# Mutating a minibinder against a stonustoxin subunit beta-like protein

A loop tryptophan, accompanied by other aromatic side chains, marks the binding site on the target, a stonustoxin subunit beta-like protein from Otophysi. The sequence used may represent a single domain. All structures and binding effects here are computed predictions, with nothing measured by experiment.

Target sequence: MVTDEGCVFLSSALISNPSHLRELDLSYNHPGDSGVKLLNQKLQDPTYKLQILNLDHGGHFRITPGLRKYACDITLDPNTVHTQLIVSEGNRKITYVKEHQPYPDHSERFERFEQILCRESLTGRCYWEAEWSGSGHVAVAYKGINRKGGIDCWFGLNEKSWNLYCCDTIYTVWHNNKSTDIPRSSSSNRVGVYLDWSAGTLSFYSISDTHTLTTLHTFNTTFTEPLYAGFKVYPDSSVFLCQI

Starting minibinder, 94 residues: MSEGRRELKKEIAKVLIEIINYSPNPGPAMFLYHVARNLREKGDATMEDLKHLLRLIIQILEDDGKEKAAEIVKKVLANPELFELLEEVYKEVQ

Here is the predicted structure of the unmutated complex.
Amino acid sequence: MVTDEGCVFLSSALISNPSHLRELDLSYNHPGDSGVKLLNQKLQDPTYKLQILNLDHGGHFRITPGLRKYACDITLDPNTVHTQLIVSEGNRKITYVKEHQPYPDHSERFERFEQILCRESLTGRCYWEAEWSGSGHVAVAYKGINRKGGIDCWFGLNEKSWNLYCCDTIYTVWHNNKSTDIPRSSSSNRVGVYLDWSAGTLSFYSISDTHTLTTLHTFNTTFTEPLYAGFKVYPDSSVFLCQI
Amino acid sequence: MSEGRRELKKEIAKVLIEIINYSPNPGPAMFLYHVARNLREKGDATMEDLKHLLRLIIQILEDDGKEKAAEIVKKVLANPELFELLEEVYKEVQ
């Protein structure tokens, strides 16, 4: 039986040998809430190979594969930001503002709609998290997405972007003008995005306050260009690119 | 304005009101609300923007099984006179 003290010990042992342990099953044990939180923190640490933590008895957690091991170091690119968005928090947050900002001209800036891209291209397997307030979009797009055109520049309303629309009552995914409604079952405003470029899969997750991932939707397609993370917000709204 | 044109404006307004009254809880309706609001606030809507919005509306109505409403919007999209009248109605409700 593993207690809170036992969970602290196991966490220390994981620090000693992070590359070899892939699964830890505590379903026959009774770790306390503190022990569960510490182990869950290690599950999210990308230097650890731990993918599965089973805490069926005494805990209310279900775990998913440790997607955080694929964490991407991405940042918002101010050269792409629409002038009605403010970038803050070290290029990790956008907030809608009514007044246009005096940003320098740039060929990659979104001109019509309040959107932004991240700086880093996404190839391979990448995972990132965002926390939204109000309503907005968490998206993935080809670099070649139109910046200056009509509504076909809007994330999800073209063949060059895939989008999760987020608001208080519902999630909706969009690609190429097609949508799927996803009932919102959690009060958390934190979502995760997983991309496997070579496999052609793009998945969106809801992330609970206890760090449980619930799959919202998976797109399956063939990607032909490098992808970039993107965001859009509406009035009274913001999105924060979380530090993982 | 001729009486026929005024009647067409009324039919177009009915479709717009039906779309606006489409439940704000369904994701597509909320999304369309944001698109329409953004175009209205900027005051720079183009003919291509309106055509794209109408195509989205048709798609959503068909997905929700509202075939009669979808057919009305399709007729507006396909007919240059009705589409130009839609533009006039849109500008008047700004």

That tryptophan, target W154, meets binder helix 2, while helix 3 lies along target I151, L157 and N177. Target R112 and E114 give the site a charged edge. Target residues are always identified as such, and all others belong to the binder. Each trial is compared with the parent, the best design up to that point.

## Trial 1: P26E, P28H and H34Y

All three mutations fall in helix 2. P26 grazes target I170 and D181, P28 rests on target W174 and D181, and H34 lies against target Y165 and Y234, hydrogen bonding to the former. The variant greatly underperforms in silico and is dropped. It cannot be placed reliably on the target, and no single mutation can be blamed.

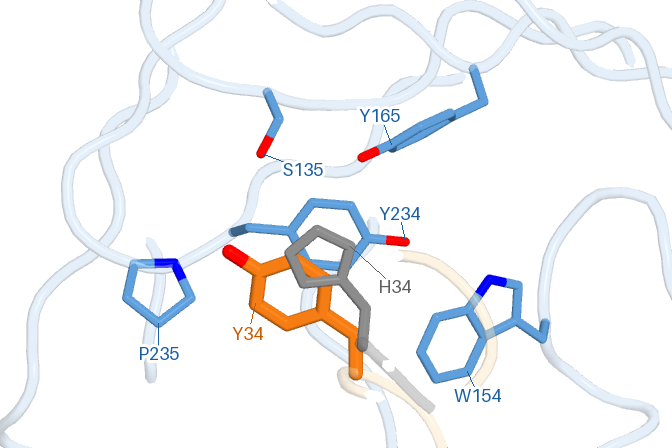
H34Y beside target W154, Y165 and Y234, with the old side chain gray, the new one orange and target residues blue. Dashes in these pictures mark polar contacts in a single prediction; some don't hold up in repeat predictions, and the text doesn't count them.

## Trial 2: L56T

L56T puts a small polar residue in helix 3, where leucine contacts target L157 and N177. Predicted affinity is lower, so leucine stays. The new contacts are uncertain, but threonine may be too short to maintain the nonpolar packing.

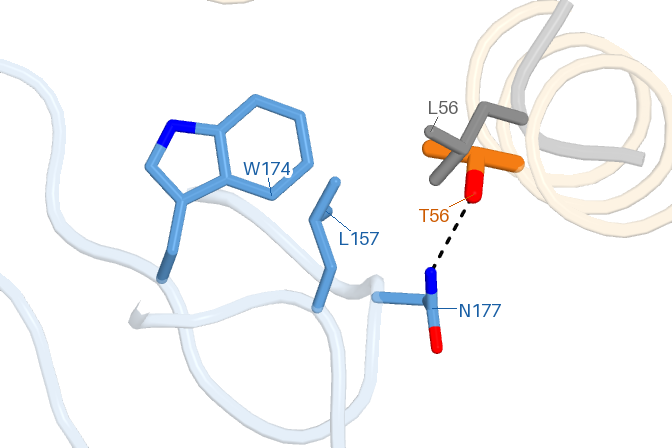
L56T with target L157, W174 and N177.

## Trial 3: M30F, H34F and L56Y

Bulky rings replace M30 and H34, which both touch target Y165, and L56, which touches target L157. The variant is expected to be a much weaker binder and is discarded. No dependable binding geometry emerges. Crowding is plausible, though the three effects cannot be separated.

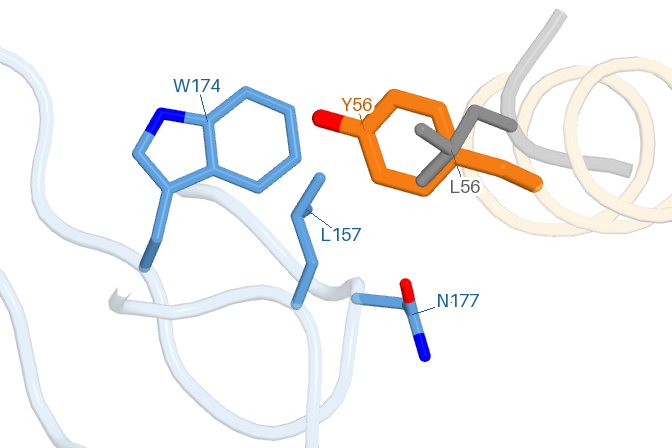
L56Y, overlaid on the parent's pose, near target L157, W174 and N177.

## Trial 4: K42R

K42R alters a helix 2 lysine that forms a salt bridge with target E114 and hydrogen bonds to target Q84 and the backbone of target R112. The mutation is expected to hurt and is not kept. The complex is too uncertain to interpret, but since arginine is also positive, the size or shape of lysine's tip probably matters.

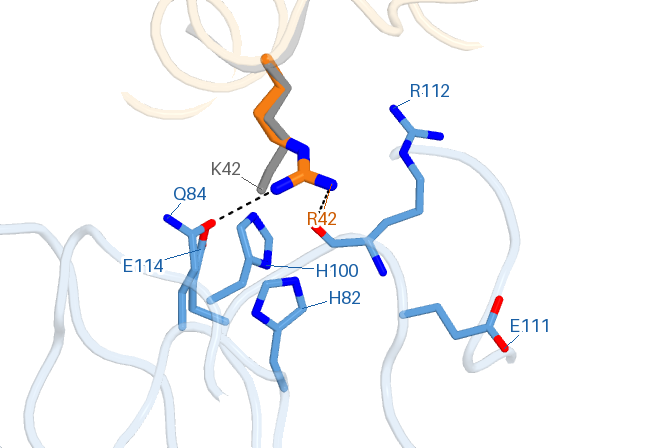
K42R among target Q84, R112 and E114.

## Trial 5: R37M

R37M removes a helix 2 charge that only brushes target P235. Predicted affinity is essentially unchanged, and the parent stands. Methionine makes no lasting target contact, while K42 gains packing with target F113 and D49 with target G150. Position 37 appears to contribute little.

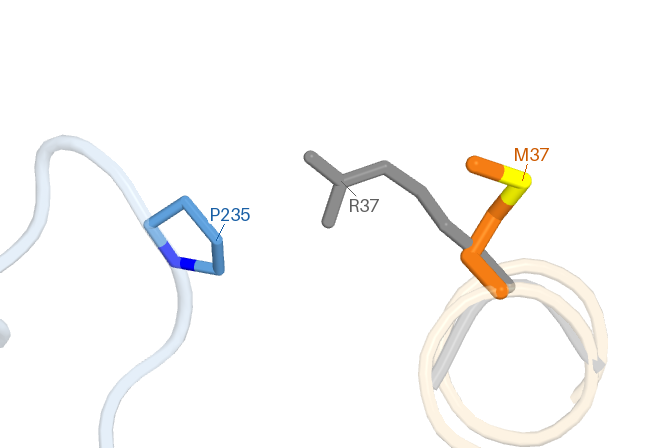
R37M next to target P235.

## Trial 6: K42Y

K42Y substitutes a neutral ring for the lysine paired with target E114. Predicted affinity is far lower, and lysine remains. The variant has no trustworthy placement. Tyrosine gives up both charge and shape, which may explain why it fares worse than arginine.

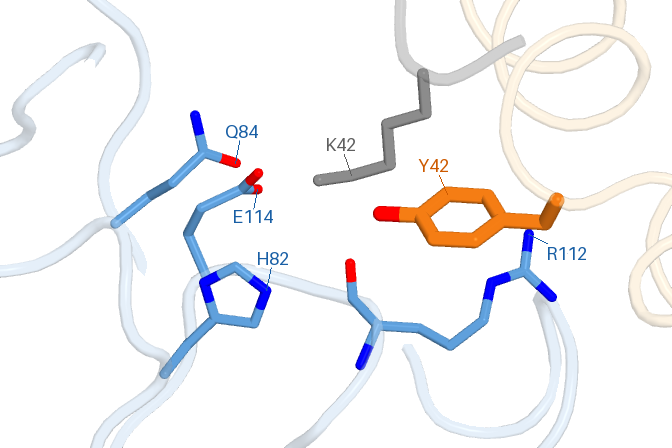
K42Y, superimposed on the parent's pose, with target Q84, R112 and E114.

## Trial 7: N21K, L53G and K74R

N21 in helix 1 and K74 in helix 4 have no regular target partner, while L53 in helix 3 just reaches target I151. The combination underperforms by a wide margin in silico and is set aside. Its contacts are unresolved. Glycine could loosen helix 3 and leave a cavity, but L53G is not tested alone.

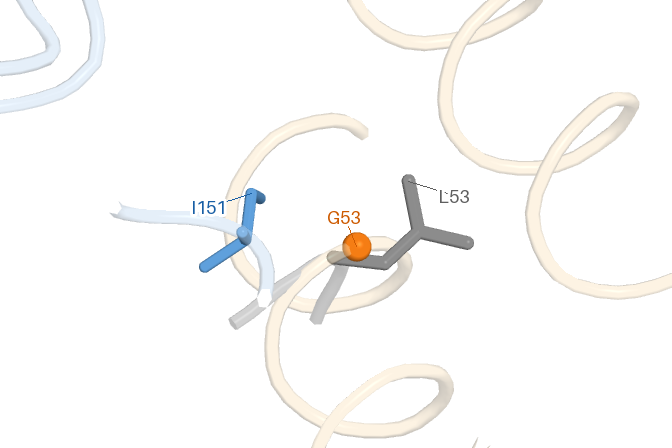
L53G beside target I151.

## Trial 8: K14E, G27A and F31Y

K14 in helix 1 lacks a steady partner, and G27 in helix 2 skims target Y165, I170, T172 and D181. One turn along, F31 nestles among target H137, W154, L157, Y165 and W174. Together the mutations are expected to hurt badly, and none is kept. The modelled arrangement is unreliable. An added hydroxyl or methyl group may not fit these close quarters, although the charge reversal could also contribute.

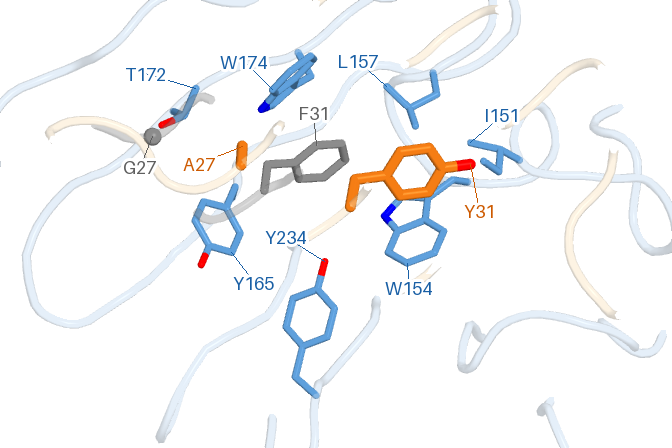
F31Y and G27A, laid onto the parent's pose, with target W154, L157, Y165 and W174.

## Trial 9: V35F

V35F enlarges a helix 2 side chain seated against target I151 and W154. The result is expected to be a far weaker binder, so valine is retained. No clear bound position is found. Both residues are hydrophobic, which suggests that the ring lacks room.

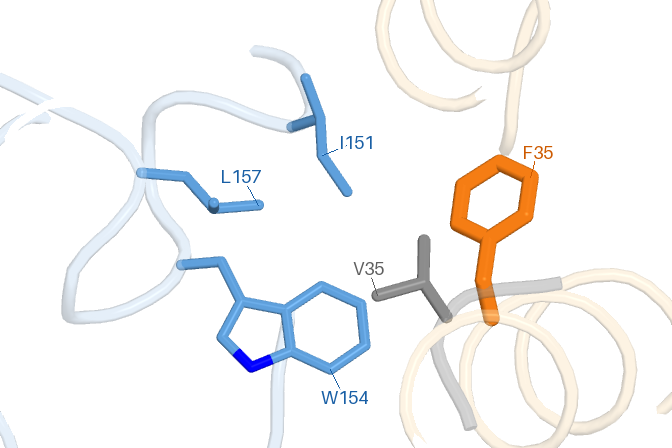
V35F with target I151, W154 and L157.

## Trial 10: H34E

H34E places an acid where histidine touches target Y165 and Y234. The variant performs on a par with the parent in silico and is not adopted. Glutamate preserves that packing and the hydrogen bond to target Y165, and adds one to target S135. K42 also picks up target F113. The cost of stripping water from a carboxylate may offset these gains.

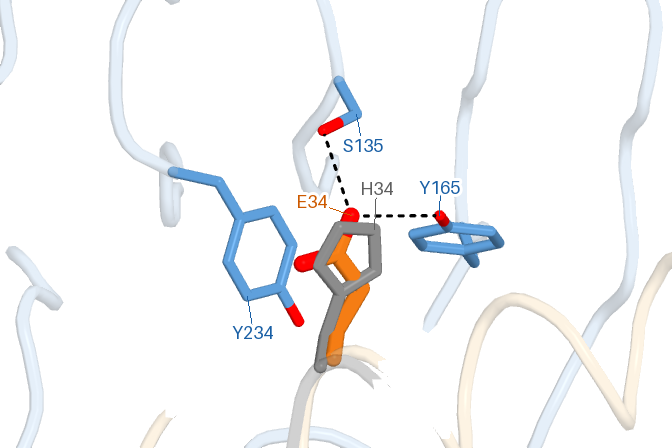
H34E with target S135, Y165 and Y234.

## Trial 11: H34R

H34R swaps the same histidine, beside the target tyrosines, for a long positive side chain. Predicted affinity is much lower, leaving the parent in place. The new contacts cannot be assigned, but arginine's length or charge may be unsuitable here.

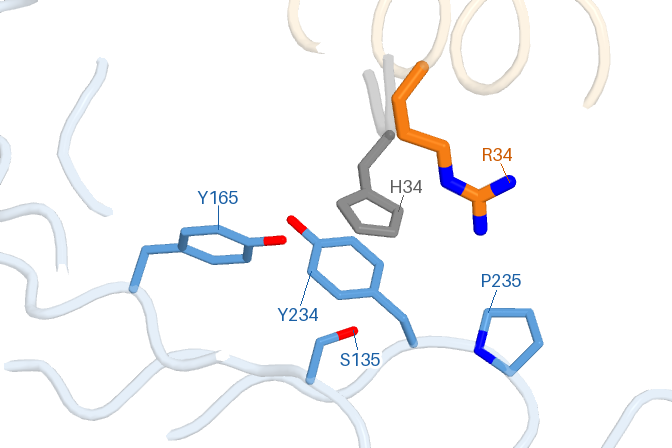
H34R, overlaid on the parent's pose, near target S135, Y165 and Y234.

## Trial 12: H34V

H34V trades the histidine and its hydrogen bond to target Y165 for a short nonpolar group. This is expected to hurt severely, and histidine stays. The variant finds no convincing pose. Valine branches close to the backbone, so it may fall short of the target tyrosines or sit poorly in the helix.

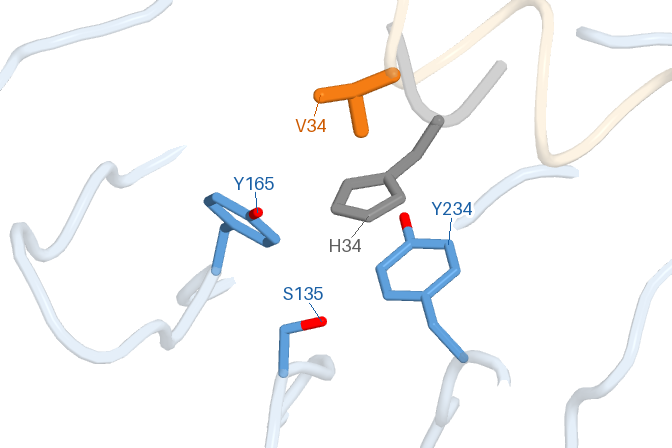
H34V, superimposed on the parent's pose, near target S135, Y165 and Y234.

## Trial 13: N38D

N38D adds a negative charge in helix 2, where asparagine leans on target F113 and W154 and hydrogen bonds to target E114. The variant outperforms in silico and becomes the parent. Aspartate keeps the aromatic contacts but sits near the like charge of target E114, and K42 loses its hydrogen bond to target Q84. These contacts do not explain the gain.

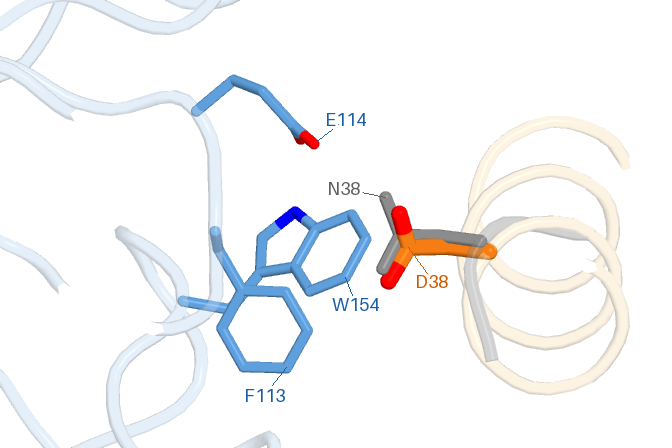
N38D with target F113, E114 and W154.

## Trial 14: D49W

D49W replaces a helix 3 aspartate that forms a salt bridge with target R112, touches target G150 and I151, and hydrogen bonds to the latter's backbone. Predicted affinity is far lower than for the N38D parent, which is kept. No reliable complex results. Tryptophan cannot form the salt bridge and is probably too bulky for this spot.

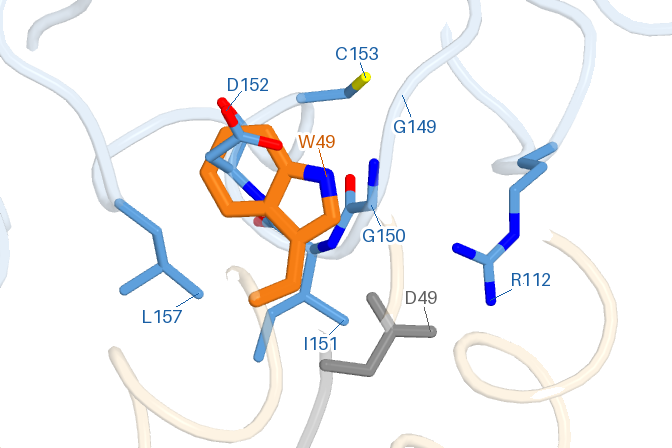
D49W, laid onto the parent's pose, with target R112, G150, I151 and D152.

## Trial 15: K9I, Y22N and H34L

K9 and Y22 in helix 1 make no sustained target contact, whereas H34 still engages target Y165 and Y234. The variant is expected to be a much stronger binder, and all three mutations join N38D in the parent.

L34 lies against both target tyrosines without a hydrogen bond, and I9 and N22 remain off the interface. Elsewhere, P28 gains target S179, L53 gains target I151, M30 exchanges target C167 for target I170, and L56 loses target L157. Leucine reaches farther than valine and is more compact than arginine, so it may fit the rings well. The helix 1 mutations could also act indirectly, and the credit cannot be divided.

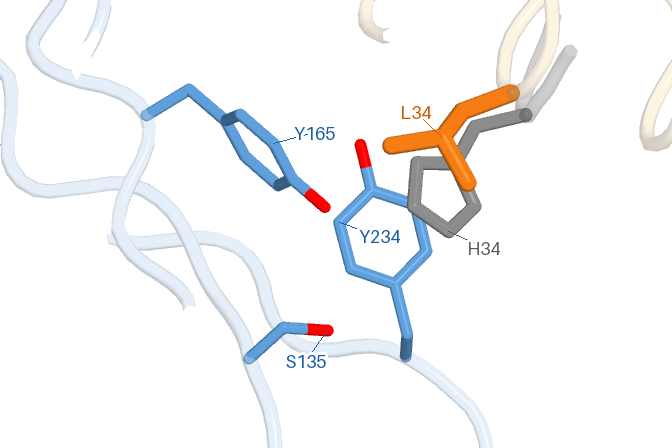
H34L with target S135, Y165 and Y234.

## Trial 16: R40W

R40W puts a large aromatic group in helix 2, replacing an arginine with no stable target partner. The mutation is expected to help and is carried forward. Tryptophan has no stable partner either, but the binder shifts on the target. The contacts do not account for the benefit, which may be indirect.

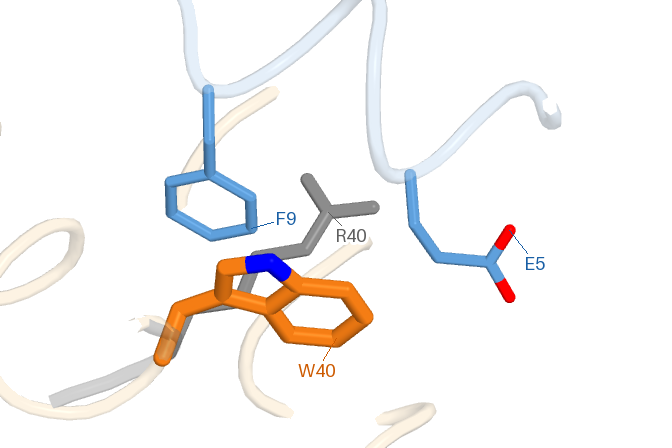
R40W, with the earlier binder laid onto the new pose, and target E5 and F9.

## Trial 17: L39M, W40Y and Q94K

L39 in helix 2 contacts target I151, while neither W40 nor the terminal Q94 consistently touches the target. The variant underperforms in silico and is dropped. M39 still meets target I151, and Y40 and K94 stay unengaged. The pose moves, however, and packing is lost between D49 and target I151 and between H52 and target D152. Poorer seating of helix 3 may be responsible, but it cannot be traced to one mutation.

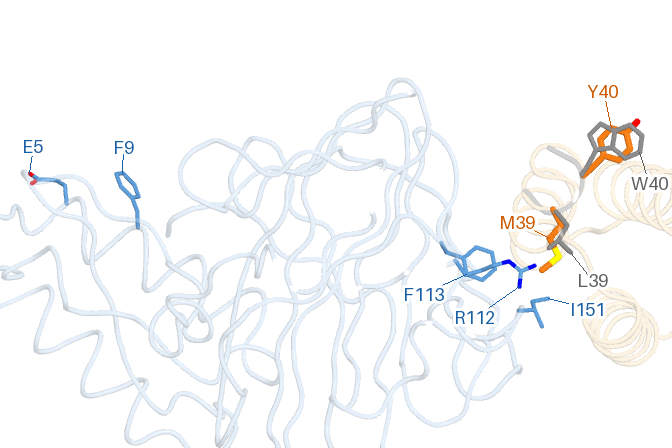
L39M and W40Y with target E5, F9, R112, F113 and I151.

## The final design

The best design overall comes from trial 16 and carries K9I, Y22N, H34L, N38D and R40W. It greatly outperforms the starting design in silico, and its interface is modelled with confidence.

Final sequence: MSEGRRELIKEIAKVLIEIINNSPNPGPAMFLYLVARDLWEKGDATMEDLKHLLRLIIQILEDDGKEKAAEIVKKVLANPELFELLEEVYKEVQ

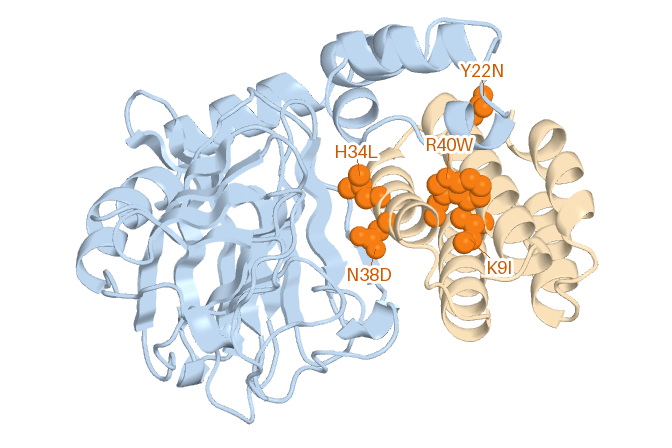
The final complex, with the target pale blue, the binder pale orange and side chains that differ from the start as orange spheres.

## What the target wants from a binder

The predictions favor a closely fitted hydrophobic face on helix 2. F31 sits among target W154, Y165 and W174, a small V35 meets target I151 and W154, and L39 also covers target I151. Position 34 appears to need medium reach toward target Y165 and Y234: histidine and glutamate perform alike, and leucine is present in the best design. On helix 3, L53 and L56 extend the nonpolar surface, while K14 and I17 on helix 1 meet target Y28 in the final pose.

At the charged edge, the models favor lysine at 42 opposite target E114 and aspartate at 49 opposite target R112, which also pairs with D44. They prefer D38 and W40 as well, for reasons the contacts leave open.

The predictions argue against phenylalanine at 35, tryptophan at 49, arginine or valine at 34, arginine or tyrosine at 42, and threonine at 56. Phenylalanine or tyrosine at 34, tyrosine at 31 or 56, and glycine at 53 are also suspect, though they are tested only alongside other mutations.